The nanobody covered a surface of strands and adjoining helical and loop segments on a bacterial protein, the regulator of nucleoside diphosphate kinase. None of these binders was made or assayed, so all structures and binding effects are predictions.

Target sequence: MSRPQILLTVEDYNRLRALLTSRVAQYVSGSERLAELRTELQRARVVESGEVPADVVTMNSIITFRDLDTDELETYMLVYPGDADISKGRLSVLAPIGTAILGFRVGDEVRWGVPVGWRKLRIETLVYQPERGGTDVLAEADLYQSSI

Starting binder: QVQLVETGGGLVQAGGSLRLSCAASGRTSGINAVAWFRQAPGTEREFVALIVPGDLTGYADSVKGRFVISRDNDKNMAYLQMNSLKSEDTAIYYCGASELRNSYSPRYVRNPAYWGQGTQVTVSS

Predicted structure:
């Protein structure tokens, strides 16, 4: 399935472009991951902060994943590399999962590569989007499950 | 049942600081998210700040850079440090608490499971 065009704010687009030319990116570049992010930036739809939909994962958003194999929820924040700390739930945008979710929407499914295979995840809730503050956008399946 | 009590409100001059506290008591196991809201007369309650697992934080645009949320889980306390206060920060401030790990009843910033009674903050020029 072809990857949908991601949505980015002007601020995030500009900062991500600056990141791609920075010493951090040069020093840690496994060139394929940087090329993937660069490709996504080139094809991204760039919008103003006030125009980003409430269900889009932006930089510094806090999201909850549902692991589709275990049905467990995990909470993460998508951050720039200087703020990354996976043990605290801060996912670098340069990590495979971070690149995979940037600009995606609640309800989208992604894969997270682990040493022994893949985790299948769904973006379940966007707990916080900087452009809108707190949010309560849920995947439609969960809305039906939570009735009564 | 969880009870939340806000303290630390009061009158302060513009440019000043206040620190609000939110004390949780009762059956607090499972509570892992705290948010602050505020409501001025004639307006809807609005989101201010949140703190969730991993001590991840988020802020409303109007308070970014001026307010800092934190917590002390050993004491069942959450705090909102408010700096560089403006007259438009005048409101009743509420804390709300939730459990984000409950996959069948997700708690949001806007619909916390538990609420405090509120504390008045008044910023004079």
């Amino acid at each position: 399935m072809s990857r949908p065009q991601i949505l980015l704010t002007v601020e995030d687009y500009n900062r991500l472009r600056a990141l791609l030319t920075s010493r951090v990116a040069q020093y840690v570049s496994g060139s394929e991951r940087l090329a993937e992010l660069r490709t996504e930036l080139q094809r991204a739809r760039v919008v103003e902060s006030g125009e980003v939909p409430a269900d889009v994962v932006t930089m510094n958003s806090i999201i909850t994943f549902r692991d589709l194999d275990t049905d467990e929820l995990e909470t993460y924040m998508l951050v720039y590399p200087g703020d990354a700390d996976i043990s605290k739930g801060r996912l670098s945008v340069l990590a495979p999962i971070g690149t995979a979710i940037l600009g995606f929407r609640v309800g989208d499914e992604v894969r997270w590569g682990v040493p022994v295979g893949w985790r299948k995840l769904r973006i379940e809730t966007l707990v916080y989007q900087p452009e809108r503050g707190g949010t309560d956008v849920l995947a439609e399946a969960d809305l039906y499950q939570s009735s009564i | 049942q969880v009870q939340l009590v806000e303290t630390g409100g009061g009158l302060v001059q513009a440019g000043g600081s206040l620190r609000l506290s939110c004390a949780a008591s009762g059956r607090t196991s499972g509570i892992n998210a705290v948010a602050w809201f505020r409501q001025a007369p004639g307006t809807e309650r609005e989101f201010v700040a949140l703190i969730v697992p991993g001590d991840l934080t988020g802020y409303a645009d109007s308070v970014k850079g001026r307010f800092v949320i934190s917590r002390d889980n050993d004491k069942n306390m959450a705090y909102l440090q408010m700096n560089s206060l403006k007259s438009e920060d005048t409101a009743i401030y509420y804390c709300g608490a939730s459990e984000l790990r409950n996959s069948y009843s997700p708690r949001y910033v806007r619909n916390p499971a538990y609420w405090g009674q509120g504390t008045q903050v008044t910023v004079s020029s």

Numbering is sequential along each chain, without an antibody scheme. Initially, binder L50, V52 and L56 in CDR2 lay against target I62, T75, Y76, M77 and Y128, while CDR3 reached target R66 and the loop around D136. Each candidate mutated the best binder so far, the working design, and was compared with it.

The first candidate carried G54H in CDR2, where glycine grazed target K88. It was predicted to outperform the starting binder and became the working design. The pose shifted and H54 packed against target K88 and G89, suggesting that the ring supplied contact surface that glycine lacked.

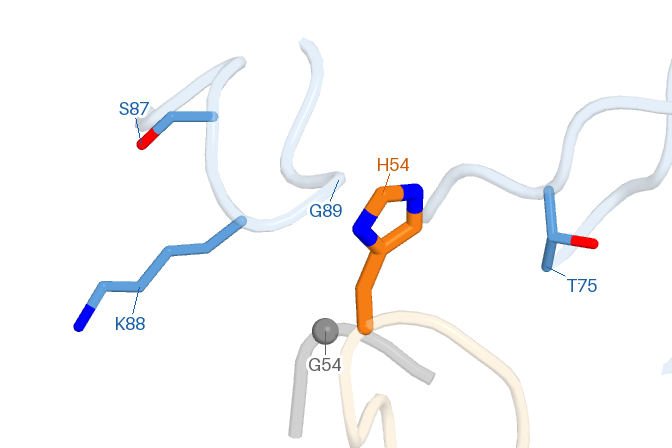
G54H is shown near target T75, S87, K88 and G89, with the old residue gray, the new one orange and the target's residues blue. Throughout, dashed lines are the polar contacts of just the one model drawn; only those that persist from model to model count as bonds in the text.

R107N replaced a CDR3 arginine that rested on target Y144. In silico, it raised affinity and was kept. N107 held no steady contact, but the binder moved and its R110 met target T135. The benefit may have come from this repositioning.

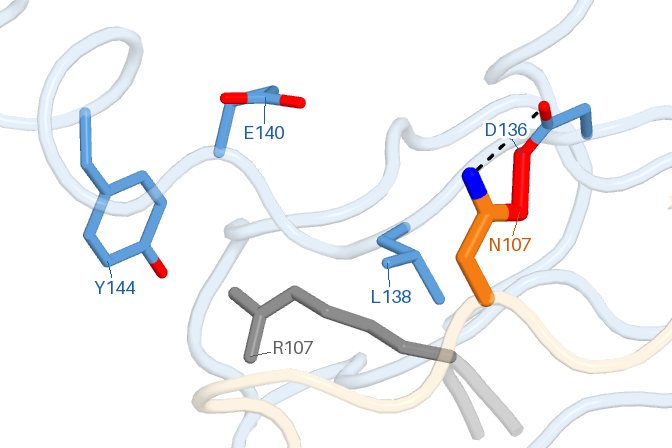
R107N is shown with target D136, L138, E140 and Y144.

G58D changed a CDR2 glycine that brushed target Y128. This candidate was predicted to bind far more loosely and was dropped. No reliable binding mode emerged, possibly because a side chain, especially a charged one, fitted poorly beside the target ring.

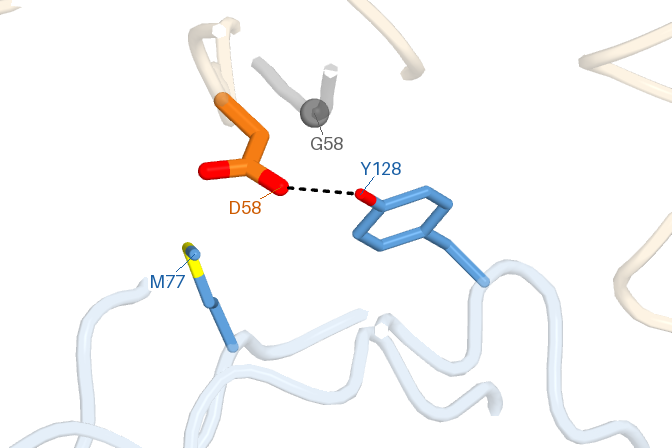
G58D is shown with target M77 and Y128.

The next candidate combined L50Y in CDR2 with N102F in CDR3. L50 had packed against target Y128, and N102 had lightly touched target R66 and L73. With both applied, predicted binding went down sharply, and they were discarded. The complex could not be modelled with confidence; either ring might have crowded the interface.

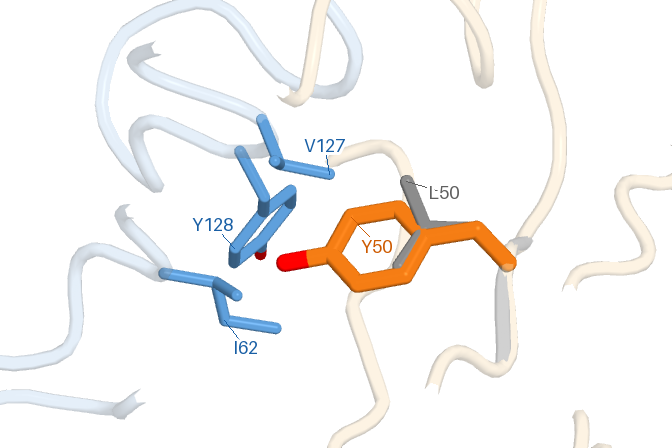
L50Y, laid onto the earlier design's pose, is shown with target I62, V127 and Y128.

P53N and R101S altered a CDR2 proline lying on target T75 and a CDR3 arginine skimming target L73. The pair outperformed the working design in the prediction, and both were carried forward. N53 and S101 touched those same residues only lightly, but the binder settled differently. Its D55 formed a salt bridge with target R90, its K64 hydrogen-bonded to the backbone of target P130, and its L100 packed on target V127. Binder V52 left target I62, and binder H54 left target K88 and G89. The new contacts presumably outweighed the losses, though neither mutation could be credited alone.

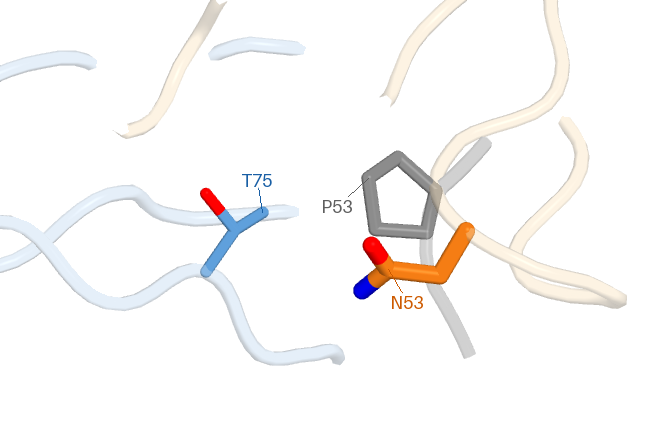
P53N is shown with target T75.

L56F in CDR2 was paired with S101A in CDR3. L56 nestled among target I62, Y76, M77 and R90, whereas S101 just reached target L73. Computed affinity fell steeply, and neither was kept. No dependable pose remained. Crowding at position 56 was plausible, but the two effects were not separated.

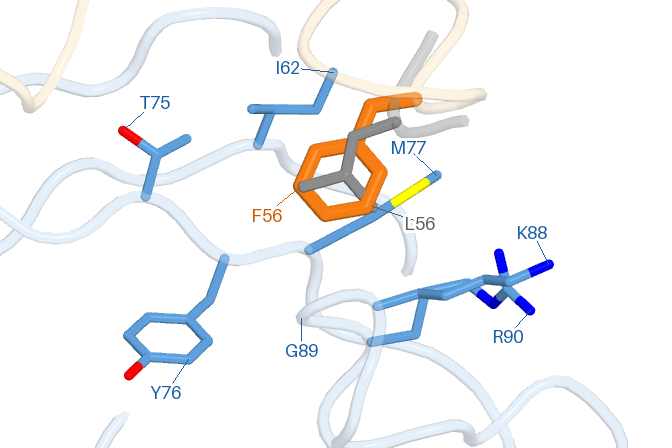
L56F is shown with target I62, Y76, M77 and R90.

V52I and Y59W enlarged two CDR2 residues, a valine packed on target T75 and a tyrosine sharing a backbone hydrogen bond with target Y128. The candidate was expected to bind much more loosely and was set aside. W59 kept that bond, while I52 only grazed target I62, T75 and V127. In the shifted pose, binder L56 lost target R90, and binder S103 lost target D71 and L73. Added bulk at either position may have displaced the loops.

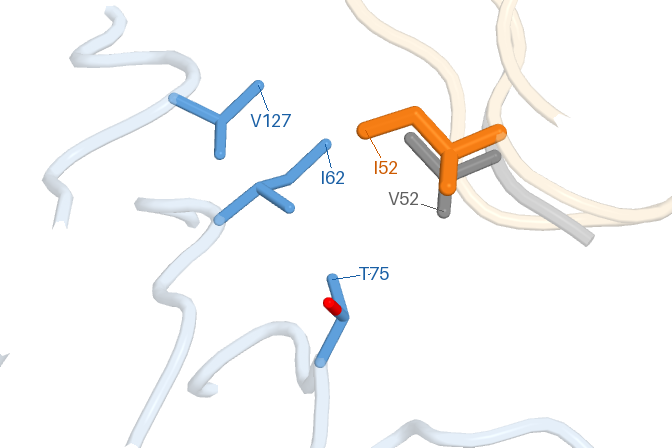
V52I is shown with target I62, T75 and V127.

S103P replaced a CDR3 serine that hydrogen-bonded to the backbone of target D71 and packed on target L73. Predicted binding stayed roughly flat, so serine was retained. Proline, which cannot donate a hydrogen bond, kept only the L73 contact, suggesting that nonpolar packing could suffice here.

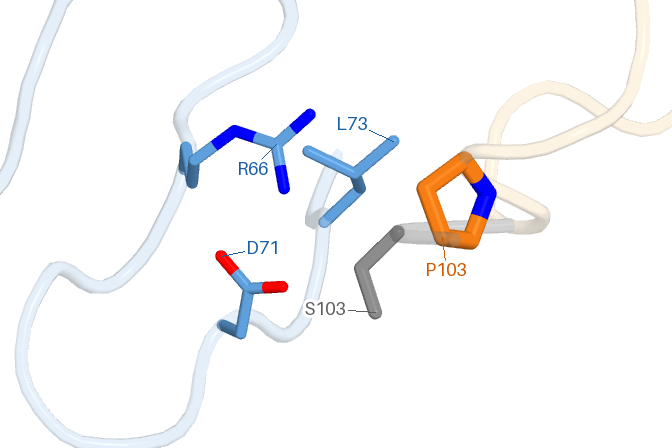
S103P is shown with target R66, D71 and L73.

L56W changed only the CDR2 leucine seated among target I62, Y76, M77 and R90. It was predicted to underperform the working design by a wide margin and was rejected. The binder could not be placed reliably, probably because the indole exceeded the available space.

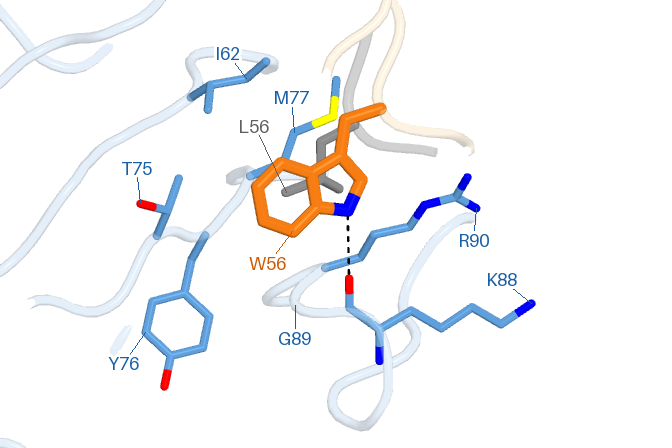
L56W is shown with target I62, Y76, M77 and R90.

L56Y put tyrosine in place of the same leucine, at the same target site. In silico, affinity again dropped greatly, and leucine stayed. There was no credible pose. Together with the phenylalanine and tryptophan candidates, this suggested a site suited to a branched aliphatic side chain and too tight for aromatic rings.

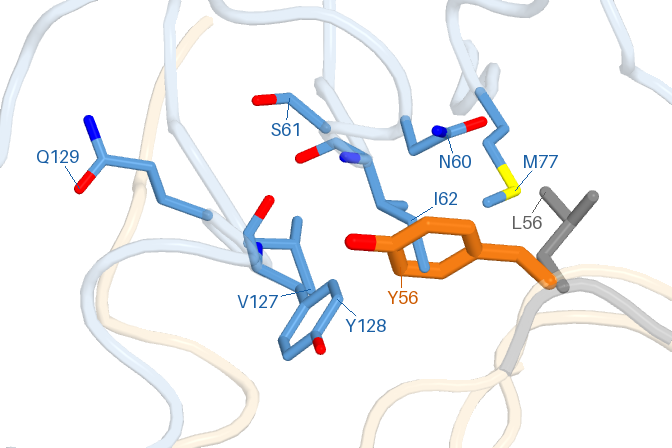
L56Y, overlaid on the earlier design's pose, is shown with target I62, M77, V127 and Y128.

V52A shortened the CDR2 valine that lay against target T75. The candidate was predicted to bind far more loosely and was not adopted. Its placement was uncertain. Valine's methyl groups probably filled space or braced the loop, and the earlier isoleucine candidate, although a double mutant, was consistent with a narrow size preference.

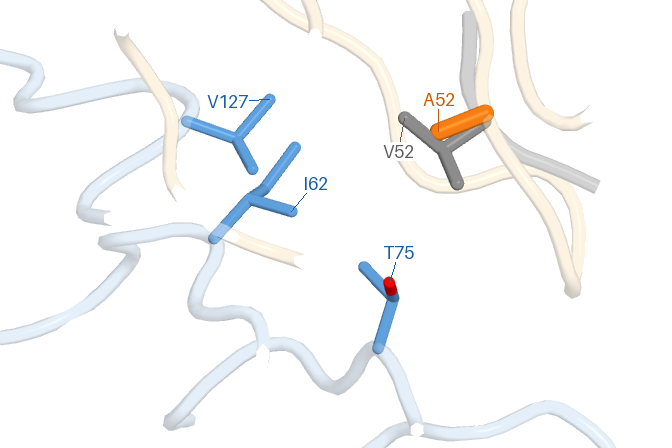
V52A, overlaid on the earlier design's pose, is shown with target I62, T75 and V127.

T57I and Y59T were combined in CDR2. T57 had skimmed target I62, M77 and Y128, and Y59 had made the backbone bond to Y128. With this pair, modelled binding went down, and it was dropped. Both new residues kept those contacts. However, binder L56 exchanged target R90 for G89, and binder K64 lost its bond to target P130, so the cost may have been indirect.

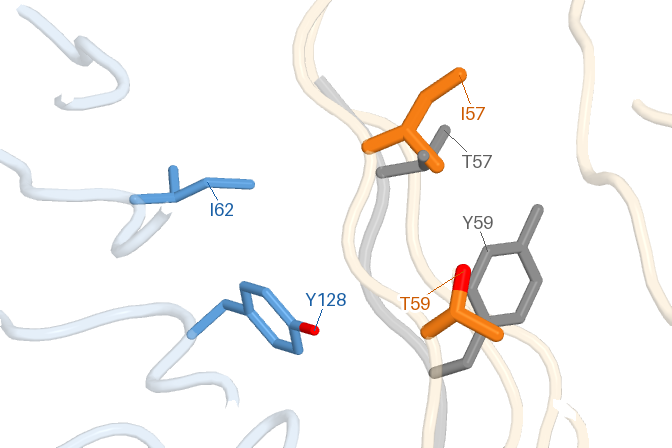
T57I and Y59T are shown with target I62 and Y128.

T57E and G58Y changed that threonine, lightly touching target I62, M77 and Y128, and the adjacent glycine beside target Y128. The candidate fell far below the working design in predicted binding and was discarded. No trustworthy complex was obtained. Charge against a largely nonpolar patch or bulk at position 58 could each have been responsible.

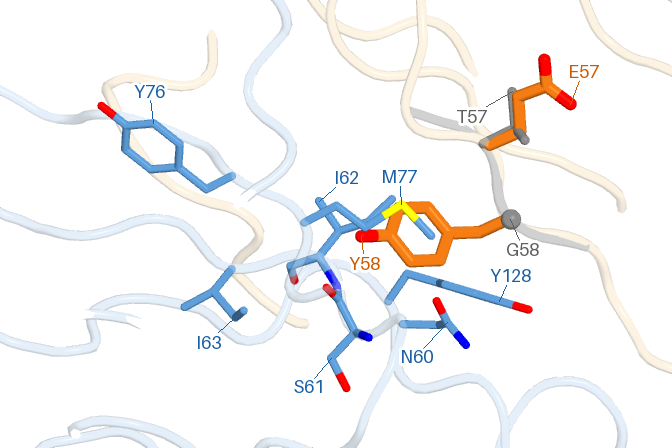
G58Y and T57E, laid onto the earlier design's pose, are shown with target I62, M77 and Y128.

Y59D alone replaced the CDR2 tyrosine that was backbone-bonded to target Y128. In silico, affinity was about unchanged, and tyrosine stayed. D59 preserved the bond, as tryptophan and threonine had, consistent with a main-chain interaction that needed no particular side chain. Binder K64 lost its bond to target P130 at no evident cost.

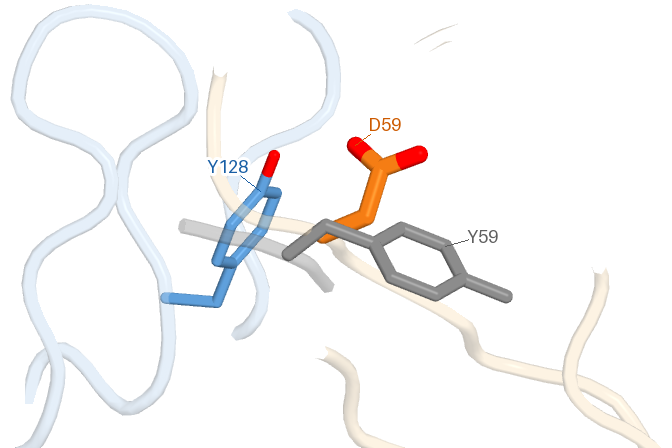
Y59D is shown with target Y128.

N102T changed a CDR3 asparagine in marginal contact with target L73. The candidate was predicted to bind much more loosely and was rejected. T102 made no lasting contact and the pose moved, with binder L56 trading target R90 for G89 and binder S103 losing its bond to target D71. So light an original contact did not explain the drop; asparagine may have supported the loop's shape.

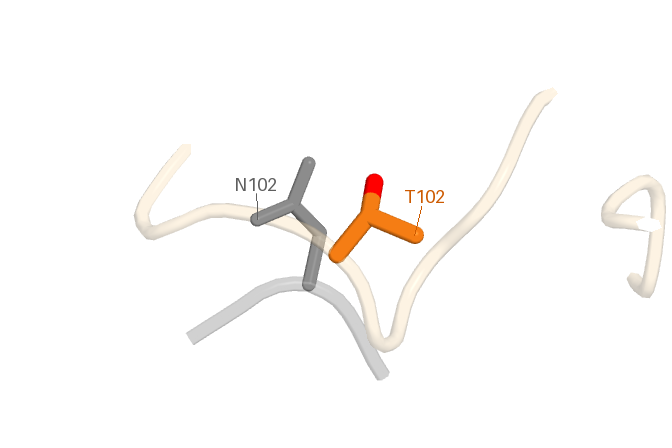
N102T is shown with no target residue close enough to be drawn.

P106K replaced a CDR3 proline that brushed target R66. Predicted binding remained about level, so the mutation was not kept. The pose shifted and K106 formed a salt bridge with target D142, whose benefit may have been offset by desolvation or a more flexible loop.

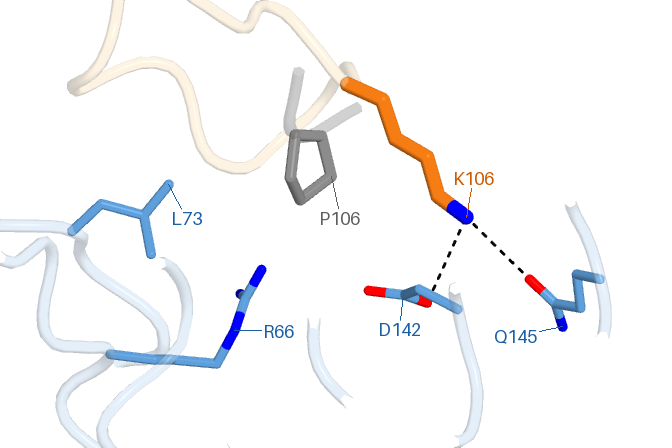
P106K is shown with target R66, L73, D142 and Q145.

The best design overall carried P53N, G54H, R101S and R107N. It was predicted to bind far better than the starting binder, with a confidently modelled interface.

Final binder: QVQLVETGGGLVQAGGSLRLSCAASGRTSGINAVAWFRQAPGTEREFVALIVNHDLTGYADSVKGRFVISRDNDKNMAYLQMNSLKSEDTAIYYCGASELSNSYSPNYVRNPAYWGQGTQVTVSS

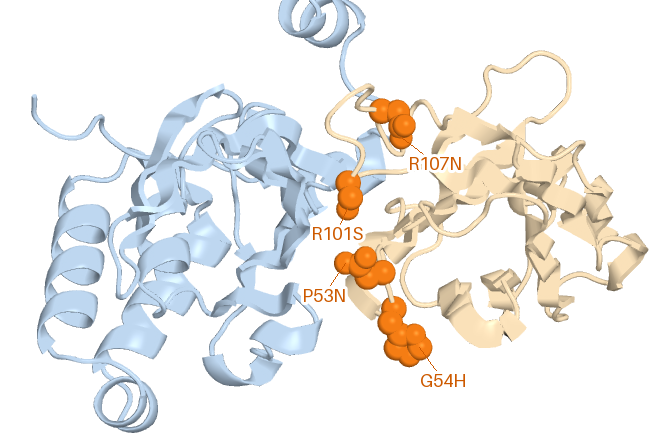
The final complex is shown with the target pale blue, the binder pale orange and the side chains that differ from the start as orange spheres.

Overall, the predictions favored a closely fitted, largely nonpolar center built on CDR2. Binder position 56 called for leucine against target I62, Y76, M77 and R90, position 52 for valine against target T75, and position 58 for glycine beside target Y128. In the best design, binder F47 and L50 also covered target Y128, and binder L100 and V109 covered target V127. Polar links surrounded this center, from binder D55 to target R90, binder Y59 to target Y128 through the backbone, and binder R110 to target D136. Asparagine was preferred at binder position 102, while aspartate at 59, proline at 103 and lysine at 106 were tolerated without gain.

The predictions argued against aromatic rings at binder position 56, alanine at 52, aspartate at 58 and threonine at 102. They also disfavored poses that parted binder L56 from target R90, a feature of every weaker candidate that could still be placed.